Mutations in a minibinder against a DUF4375 domain-containing protein

The target is a DUF4375 domain-containing protein from Paenibacillaceae.

Target sequence: MIPIAHYLYEISFSGYYQKKDWQNWADQRILKQTIAEEWLNDISLANSIEMLSNALGDLLISERFEVKNRTPSSDAIIGYYYLMYLEGKFSLQELLLKSGDEADGGEGASVECEEFYAISSQLEKDIFLMEDTDFHRKISVLYEPFGKIAQQQMEELEMY

Starting binder sequence: MRSAEEYEEELEELYEELEALKEGDGNSPENKEKIEELKKLIKEAWKGFVKVRLERKRRRRRR

The predicted pose of the binder on its target:
Amino acid sequence: MIPIAHYLYEISFSGYYQKKDWQNWADQRILKQTIAEEWLNDISLANSIEMLSNALGDLLISERFEVKNRTPSSDAIIGYYYLMYLEGKFSLQELLLKSGDEADGGEGASVECEEFYAISSQLEKDIFLMEDTDFHRKISVLYEPFGKIAQQQMEELEMY
Amino acid sequence: MRSAEEYEEELEELYEELEALKEGDGNSPENKEKIEELKKLIKEAWKGFVKVRLERKRRRRRR
């Protein structure tokens, strides 16, 4: 079972999907169905993350119960931050701080918030690290598993 | 106001209780009623969790 409700929540909570994106996602699925499901209609009308999460409520519970070993939501959200960084929407410092904030009391992040914050502090103290190839390789190695999670989730959302 | 961590702890407890009931005799009338009560509590806690996390994100954007 694919936890599609969690995937839609995670991509949207990160900001990778905006309101128009989660509404368009729902509208396209409504158009493909003979009988539109009520939760898709509710997503299409959701004007906020709060309304979106409420529309997904029953499915989120069902998926939490039925899907064993589900990827932590914070890992996916960090992955979407990484994709936005690669797309030029965030600086590296913004990526690190947002990742640390998500890992700090989030939904089960696989990397401690202190690790992200420590790297952010290193960069703040030595801006020449922005030109350091080994530093950027370290960043890529750190974020690669998160980026894979987000990319795989987007593939499942597209195919849904 | 409750913290995101307090909501997360509540959600984990509620999900564990829900899982135990569904793995037991989820079809008994008593357990069905308890399952529906747990789902309601989870939805309420989840709403609070999302609200607090969004408020924290807004505050941290100023950094």

All structures and binding effects described here come from computation rather than measurement.

The first mutant, F49L, ranks far lower than the starting sequence, which serves as the working design. Phe49, in the binder's second helix, lies against Glu107 in a target loop. With leucine there, no reliable complex is predicted. The broad aromatic ring may cover this loop in a way that a smaller, branched side chain cannot.

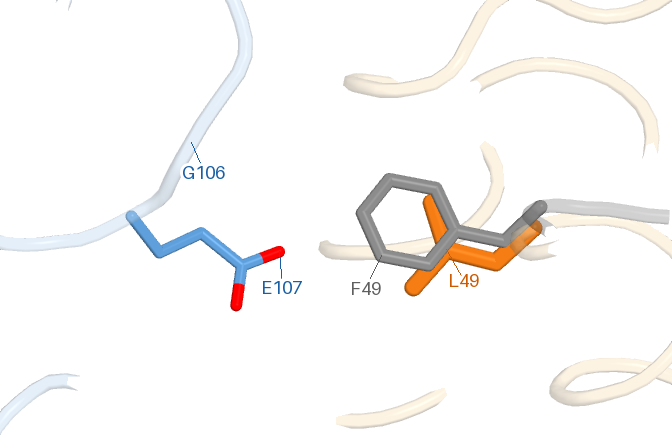
F49L beside target Gly106 and Glu107, with the old side chain in gray, the new one in orange and target residues in blue. In every panel, a dashed line is a polar contact in that particular model; the text goes by what most predictions agree on, which may be fewer bonds.

K43F also ranks far worse. Lys43, in the same helix, forms a salt bridge with target Asp58 and rests against Ile61. Phenylalanine offers a nonpolar surface but no charge, and the mutant's placement on the target is uncertain. The site probably suits lysine's combination of a hydrocarbon stem and a positive tip.

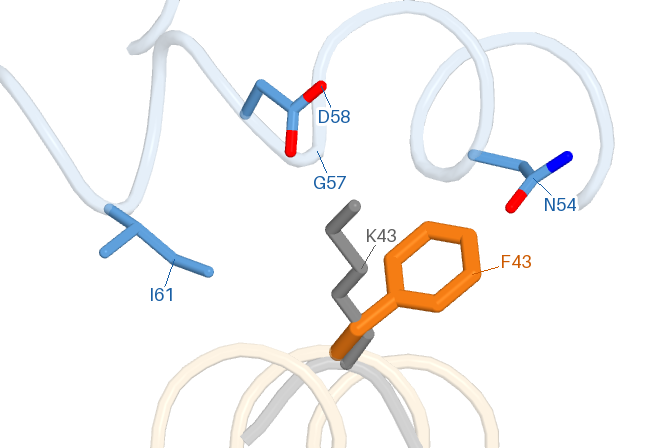
K43F, laid onto the earlier design's pose, with target Asn54, Gly57, Asp58 and Ile61.

R56F is expected to reduce affinity. Arg56, farther along the second helix, donates a hydrogen bond to the backbone of target Asp104. A phenyl ring cannot make this bond and is probably a poor partner for the acidic surroundings. The mutant has no dependable binding pose.

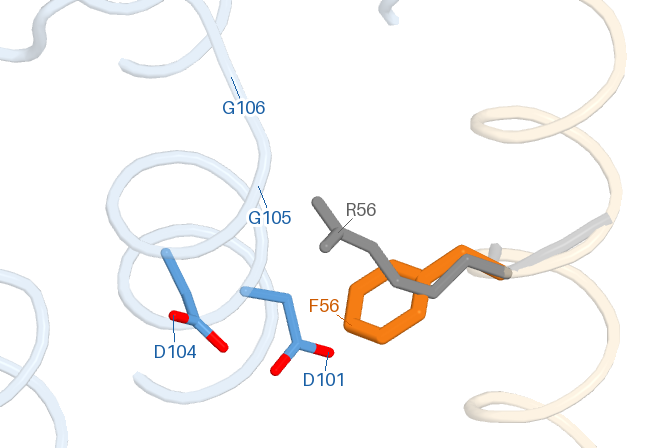
R56F near target Asp101, Asp104, Gly105 and Gly106.

R60Y ranks about level with the working design and is not kept. Arg60, near the binder's C-terminus, forms salt bridges with target Asp101 and Asp104. Tyrosine lies against both and hydrogen-bonds to Asp104, while binder Arg56 trades its backbone bond for a salt bridge with target Glu102. These new interactions may offset the lost ones.

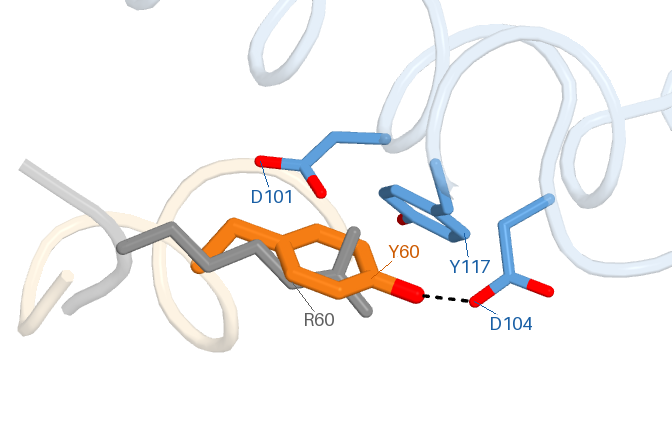
R60Y with target Asp101, Asp104 and Tyr117.

Predicted affinity is lower for L54V. Leu54, in the second helix, sits against target Phe13, Ile49 and Glu50, whereas the shorter valine only grazes Phe13. Contacts shift elsewhere, including new salt bridges from binder Lys22 to target Glu63 and binder Arg56 to target Glu102. They apparently do not make up for leucine's reach into this largely nonpolar patch.

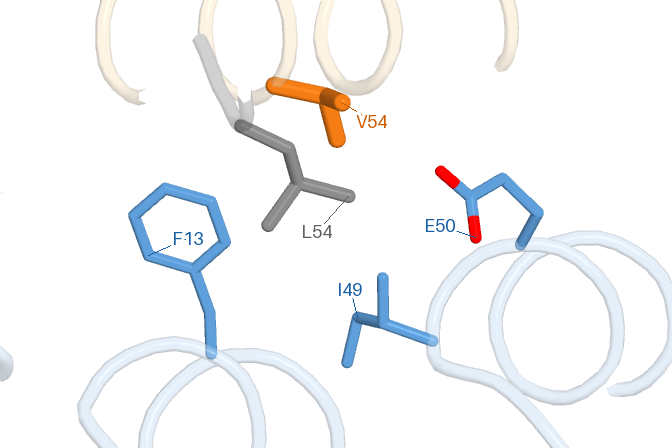
L54V facing target Phe13, Ile49 and Glu50.

E19D ranks worse as well. Glu19, in the first helix, lies against target Phe65, and aspartate keeps that contact, while binder Arg60 gains a hydrogen bond to the backbone of target Asp101. The contacts do not explain the decline, although aspartate's weaker tendency to form helices could contribute.

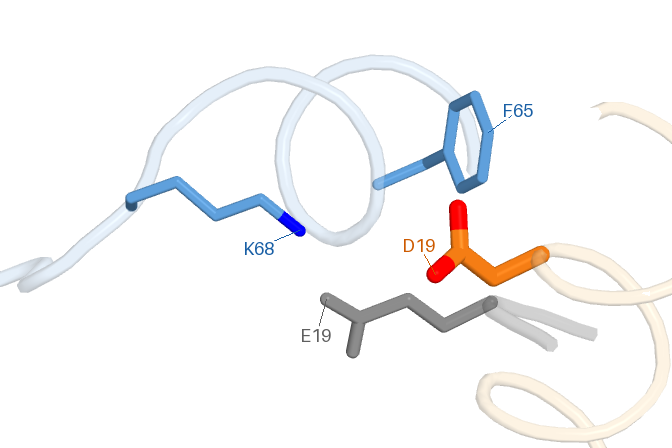
E19D near target Phe65 and Lys68.

A4L+E23W+R53L+L54E ranks far lower and yields no trustworthy complex. In the first helix, Ala4 only brushes target Gly105 and Glu23 has no stable contact. The other mutations strike the interface directly: R53L removes an arginine that lies on target Phe13 and pairs with Glu102 and Glu107, and L54E puts a negative charge beside target Phe13, Ile49 and Glu50. These two are the likelier causes, but their effects cannot be separated.

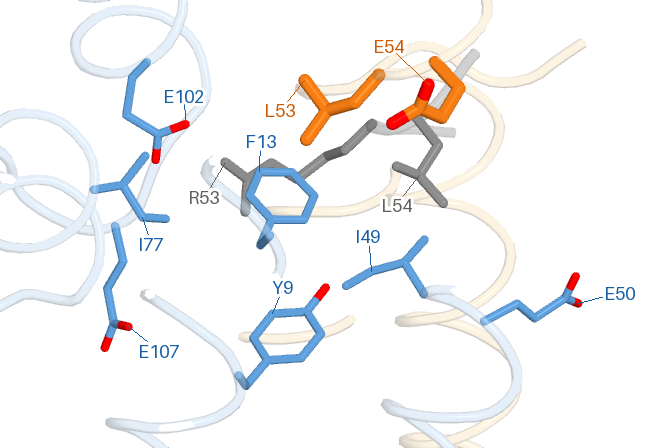
R53L and L54E with target residues including Phe13, Ile49, Glu50, Glu102 and Glu107.

L11R is expected to enhance affinity. Leu11, in the first helix, has no lasting contact with the target, whereas arginine forms a salt bridge with target Glu107. Its length and positive charge appear to let this helix engage the acidic loop. The mutant becomes the working design.

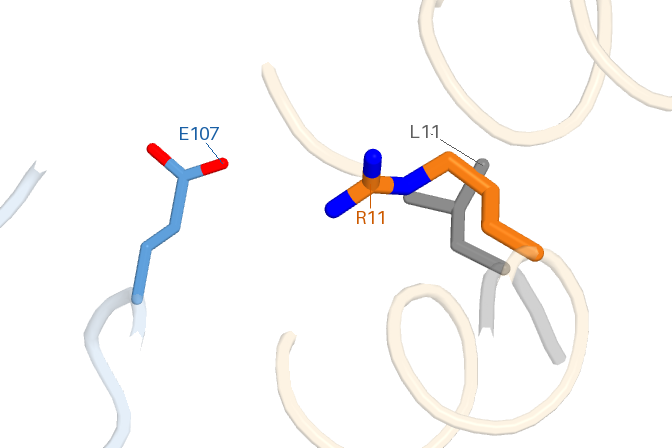
L11R and target Glu107.

K22Y ranks higher and is also carried forward. Lys22, later in the first helix, makes only glancing contact with target Phe65, while tyrosine settles against it. The broad ring probably covers more of this hydrophobic side chain than a flexible lysine does.

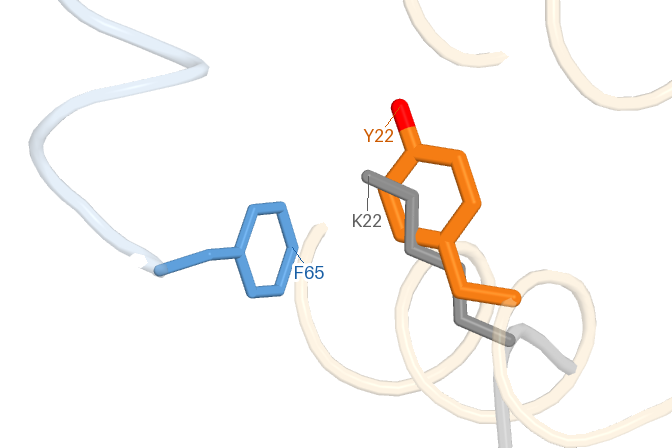
K22Y next to target Phe65.

R11S+Y22W+F49H+R60Y ranks far worse than the working design. Ser11 loses the salt bridge to target Glu107, Trp22 no longer stays on Phe65, and His49 scarcely reaches Glu107. Tyr60 gives up arginine's salt bridges to target Asp101 and Asp104, instead lying against Glu94, Leu97, Lys98 and Asp101 and hydrogen-bonding to the Glu94 backbone. R60Y alone was neutral in the starting design, which points toward the other mutations without singling one out.

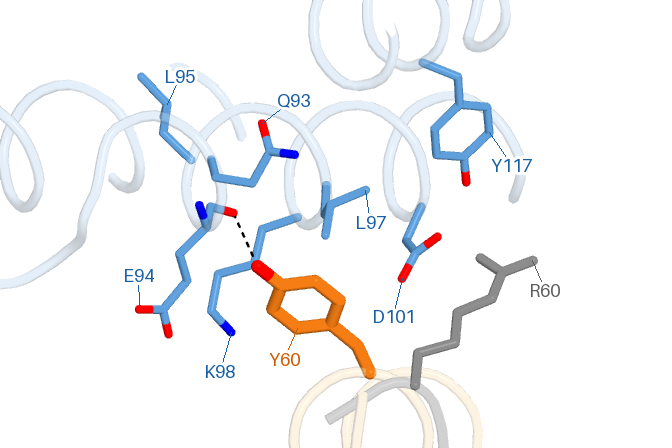
R60Y in the combined mutant, with target residues including Glu94, Leu97, Lys98 and Asp101.

For L54K, predicted affinity is much lower. Lysine forms a salt bridge with target Glu50 but abandons leucine's packing against Phe13 and Ile49. Binder Lys57 and Arg60 also lose their hydrogen bonds to the backbones of target Phe13 and Asp101, respectively. An ion pair seems a poor exchange for nonpolar contact here.

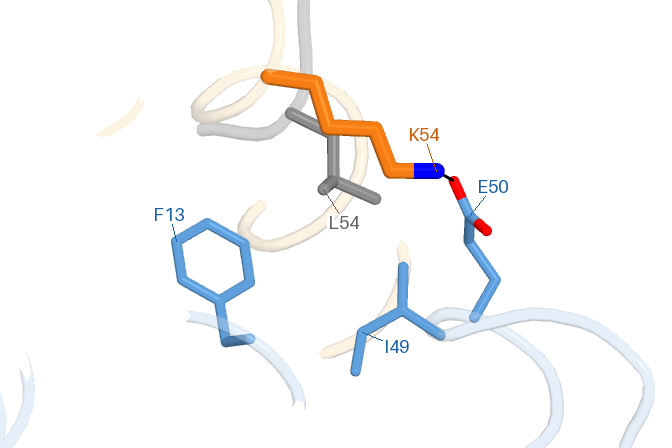
L54K with target Phe13, Ile49 and Glu50.

N31S leaves the ranking essentially unchanged and is not adopted. Neither asparagine nor serine at this position, early in the second helix, contacts the target consistently. The result fits an exchange of small polar residues away from the interface.

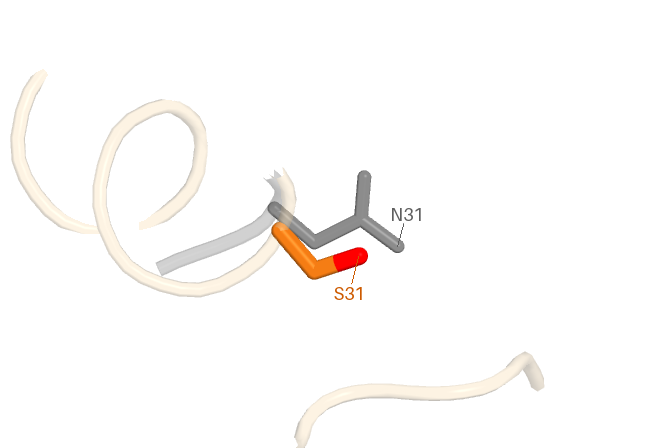
N31S, with no target residue close enough to be drawn.

R53N ranks far lower. In the working design, Arg53 rests on target Phe13 and forms a salt bridge with Glu102. Asparagine is short and neutral, so it is unlikely to fill either role, and the mutant cannot be placed reliably on the target. Arginine's length and charge probably both matter.

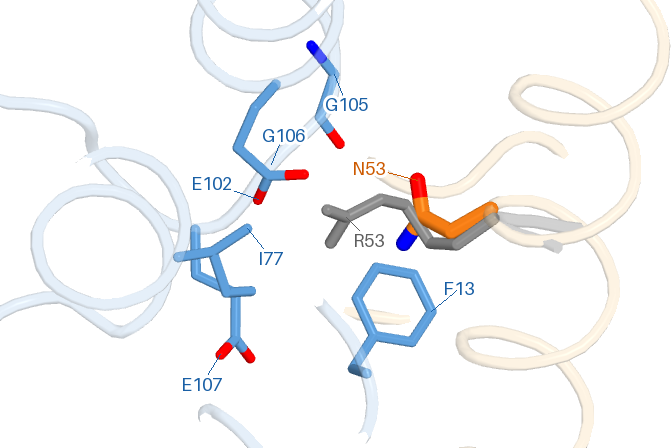
R53N near target residues including Phe13, Glu102 and Glu107.

W46M is expected to reduce affinity sharply. Trp46, in the middle of the second helix, contacts both Tyr9 and Leu60 of the target, while methionine retains only Leu60. Binder Arg60 also loses its hydrogen bond to the target Asp101 backbone. The reduced packing may contribute in this sequence, although the contacts alone do not establish why the drop is so large.

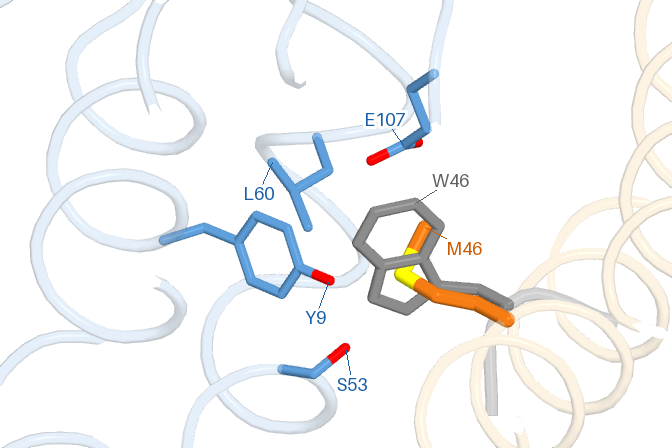
W46M with target Tyr9, Ser53, Leu60 and Glu107.

L54Q ranks far worse. Glutamine still lies against target Phe13 and Ile49, and binder Val50 picks up the Glu50 contact that it drops, but binder Arg60 loses its bond to the target Asp101 backbone. Reaching the patch thus seems insufficient when the side chain carries a polar amide. Together with valine and lysine, this suggests that position 54 needs both leucine's length and its nonpolar character.

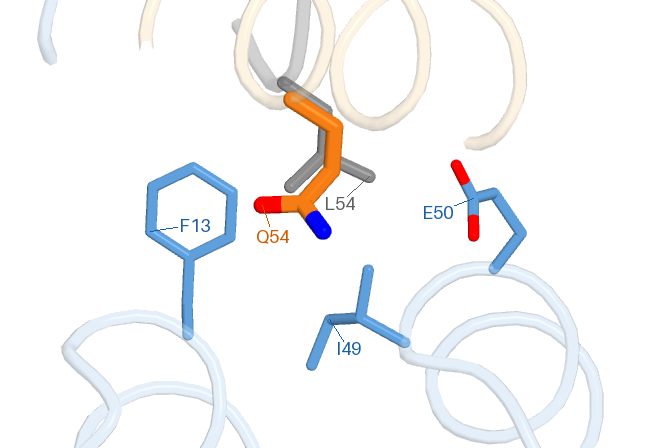
L54Q against target Phe13, Ile49 and Glu50.

E5K+E8F+W46Q+K47R ranks better and becomes the working design. In the first helix, position 5 remains out of steady contact, while Phe8 packs against target Glu107, replacing a glutamate that sat close to that like charge. In the second, Gln46 only skims target Tyr9 and Ser53, and Arg47 touches Asn54 more lightly than lysine did. Elsewhere, binder Phe49 gains contact with target Gly106, binder Arg56 moves onto target Asp101 as Arg60 loses some contact there, and binder Arg11 comes near the like-charged target Arg64.

Relief of repulsion at Glu107 is a plausible source of the gain, but no mutation is tested alone. The result does show that Trp46 can be replaced in this combination, despite the outcome of W46M.

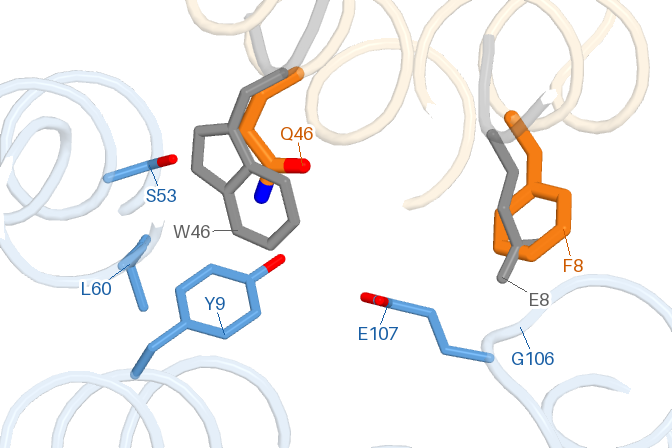
W46Q and E8F with target Tyr9, Ser53, Leu60, Gly106 and Glu107.

Predicted affinity is lower with R56Y. In the working design, Arg56 forms salt bridges with target Asp101 and Asp104 and hydrogen-bonds to Tyr117 and the Asp101 backbone. Tyrosine keeps only packing against Asp101, and binder Arg60 loses contact with target Leu97. As with phenylalanine, a neutral ring appears unable to replace arginine's charge and hydrogen bonding.

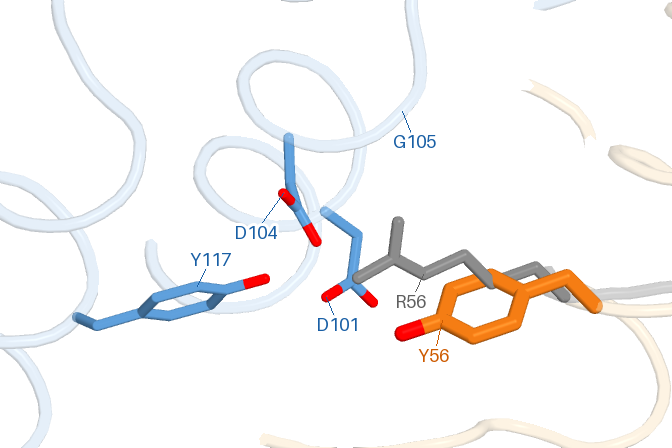
R56Y near target Asp101, Asp104, Gly105 and Tyr117.

K39Q+K43F+R53P+R56A ranks far lower, and its binding pose is unresolved. The mutations replace Lys39, which rests on target Ile61, and remove the charges that pair Lys43 with target Asp58, Arg53 with Glu102 and Glu107, and Arg56 with Asp101 and Asp104. Proline may also distort the second helix. K43F alone was very damaging in the starting design, but the share of each mutation here is unknown.

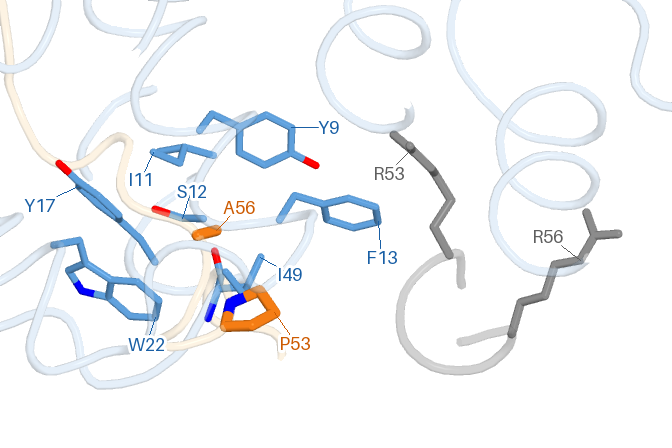
R53P and R56A, laid onto the earlier design's pose, with target residues including Tyr9, Phe13 and Ile49.

R11D ranks far worse. Arg11 pairs with target Glu107 while tolerating the nearby positive charge of target Arg64. Aspartate switches partners, forming a salt bridge with Arg64 and losing the one with Glu107. The link to the acidic loop appears to be the more valuable, in line with the gain from L11R.

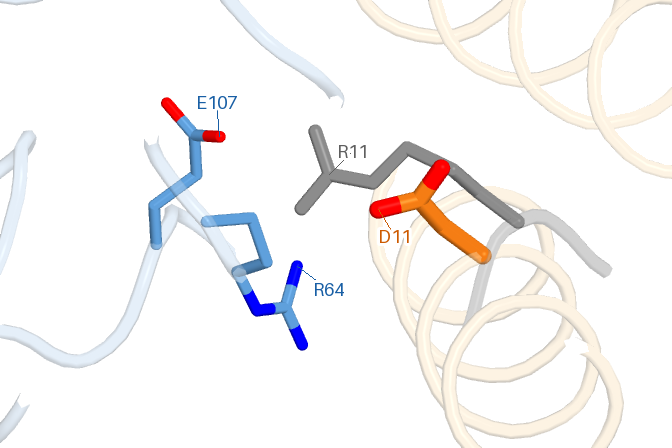
R11D with target Arg64 and Glu107.

The best design overall carries E5K+E8F+L11R+K22Y+W46Q+K47R. It ranks far higher than the starting design, and its interface is predicted with confidence.

Final binder sequence: MRSAKEYFEEREELYEELEALYEGDGNSPENKEKIEELKKLIKEAQRGFVKVRLERKRRRRRR

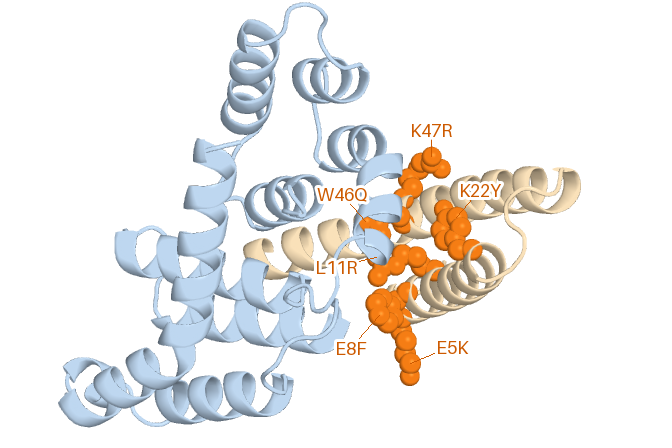
The final complex, with the target in pale blue, the binder in pale orange and side chains that differ from the start as orange spheres.

The predictions favor a binder that meets this target's acidic residues with long, positive side chains. On the binder's second helix, Lys43 pairs with target Asp58, Arg53 with Glu102 and Glu107, and Arg56 with Asp101 and Asp104. On the first, Arg11 reaches target Glu107, while Glu12 provides the negative partner for target Arg64. Binder position 60 is more permissive, accepting tyrosine in the starting design.

The favored nonpolar contacts depend on size and shape. Binder Leu54 fits target Phe13 and Ile49, and binder Phe49 covers the Gly106 and Glu107 loop, joined by Phe8, whose individual contribution is untested. Binder Tyr22 lies on target Phe65 alongside Tyr15, Leu18 and Glu19, while binder Lys39 and Ile42 cover target Ile61. Position 46 depends on context, since methionine fares poorly alone but glutamine is accepted with accompanying mutations.

The predictions argue against shorter, polar or charged residues at binder position 54, leucine at 49, aspartate at 11 or 19, and neutral replacements at 43, 53 and 56. A new salt bridge is not favored when it costs the packing on target Phe13 and Ile49 or the pairing with target Glu107.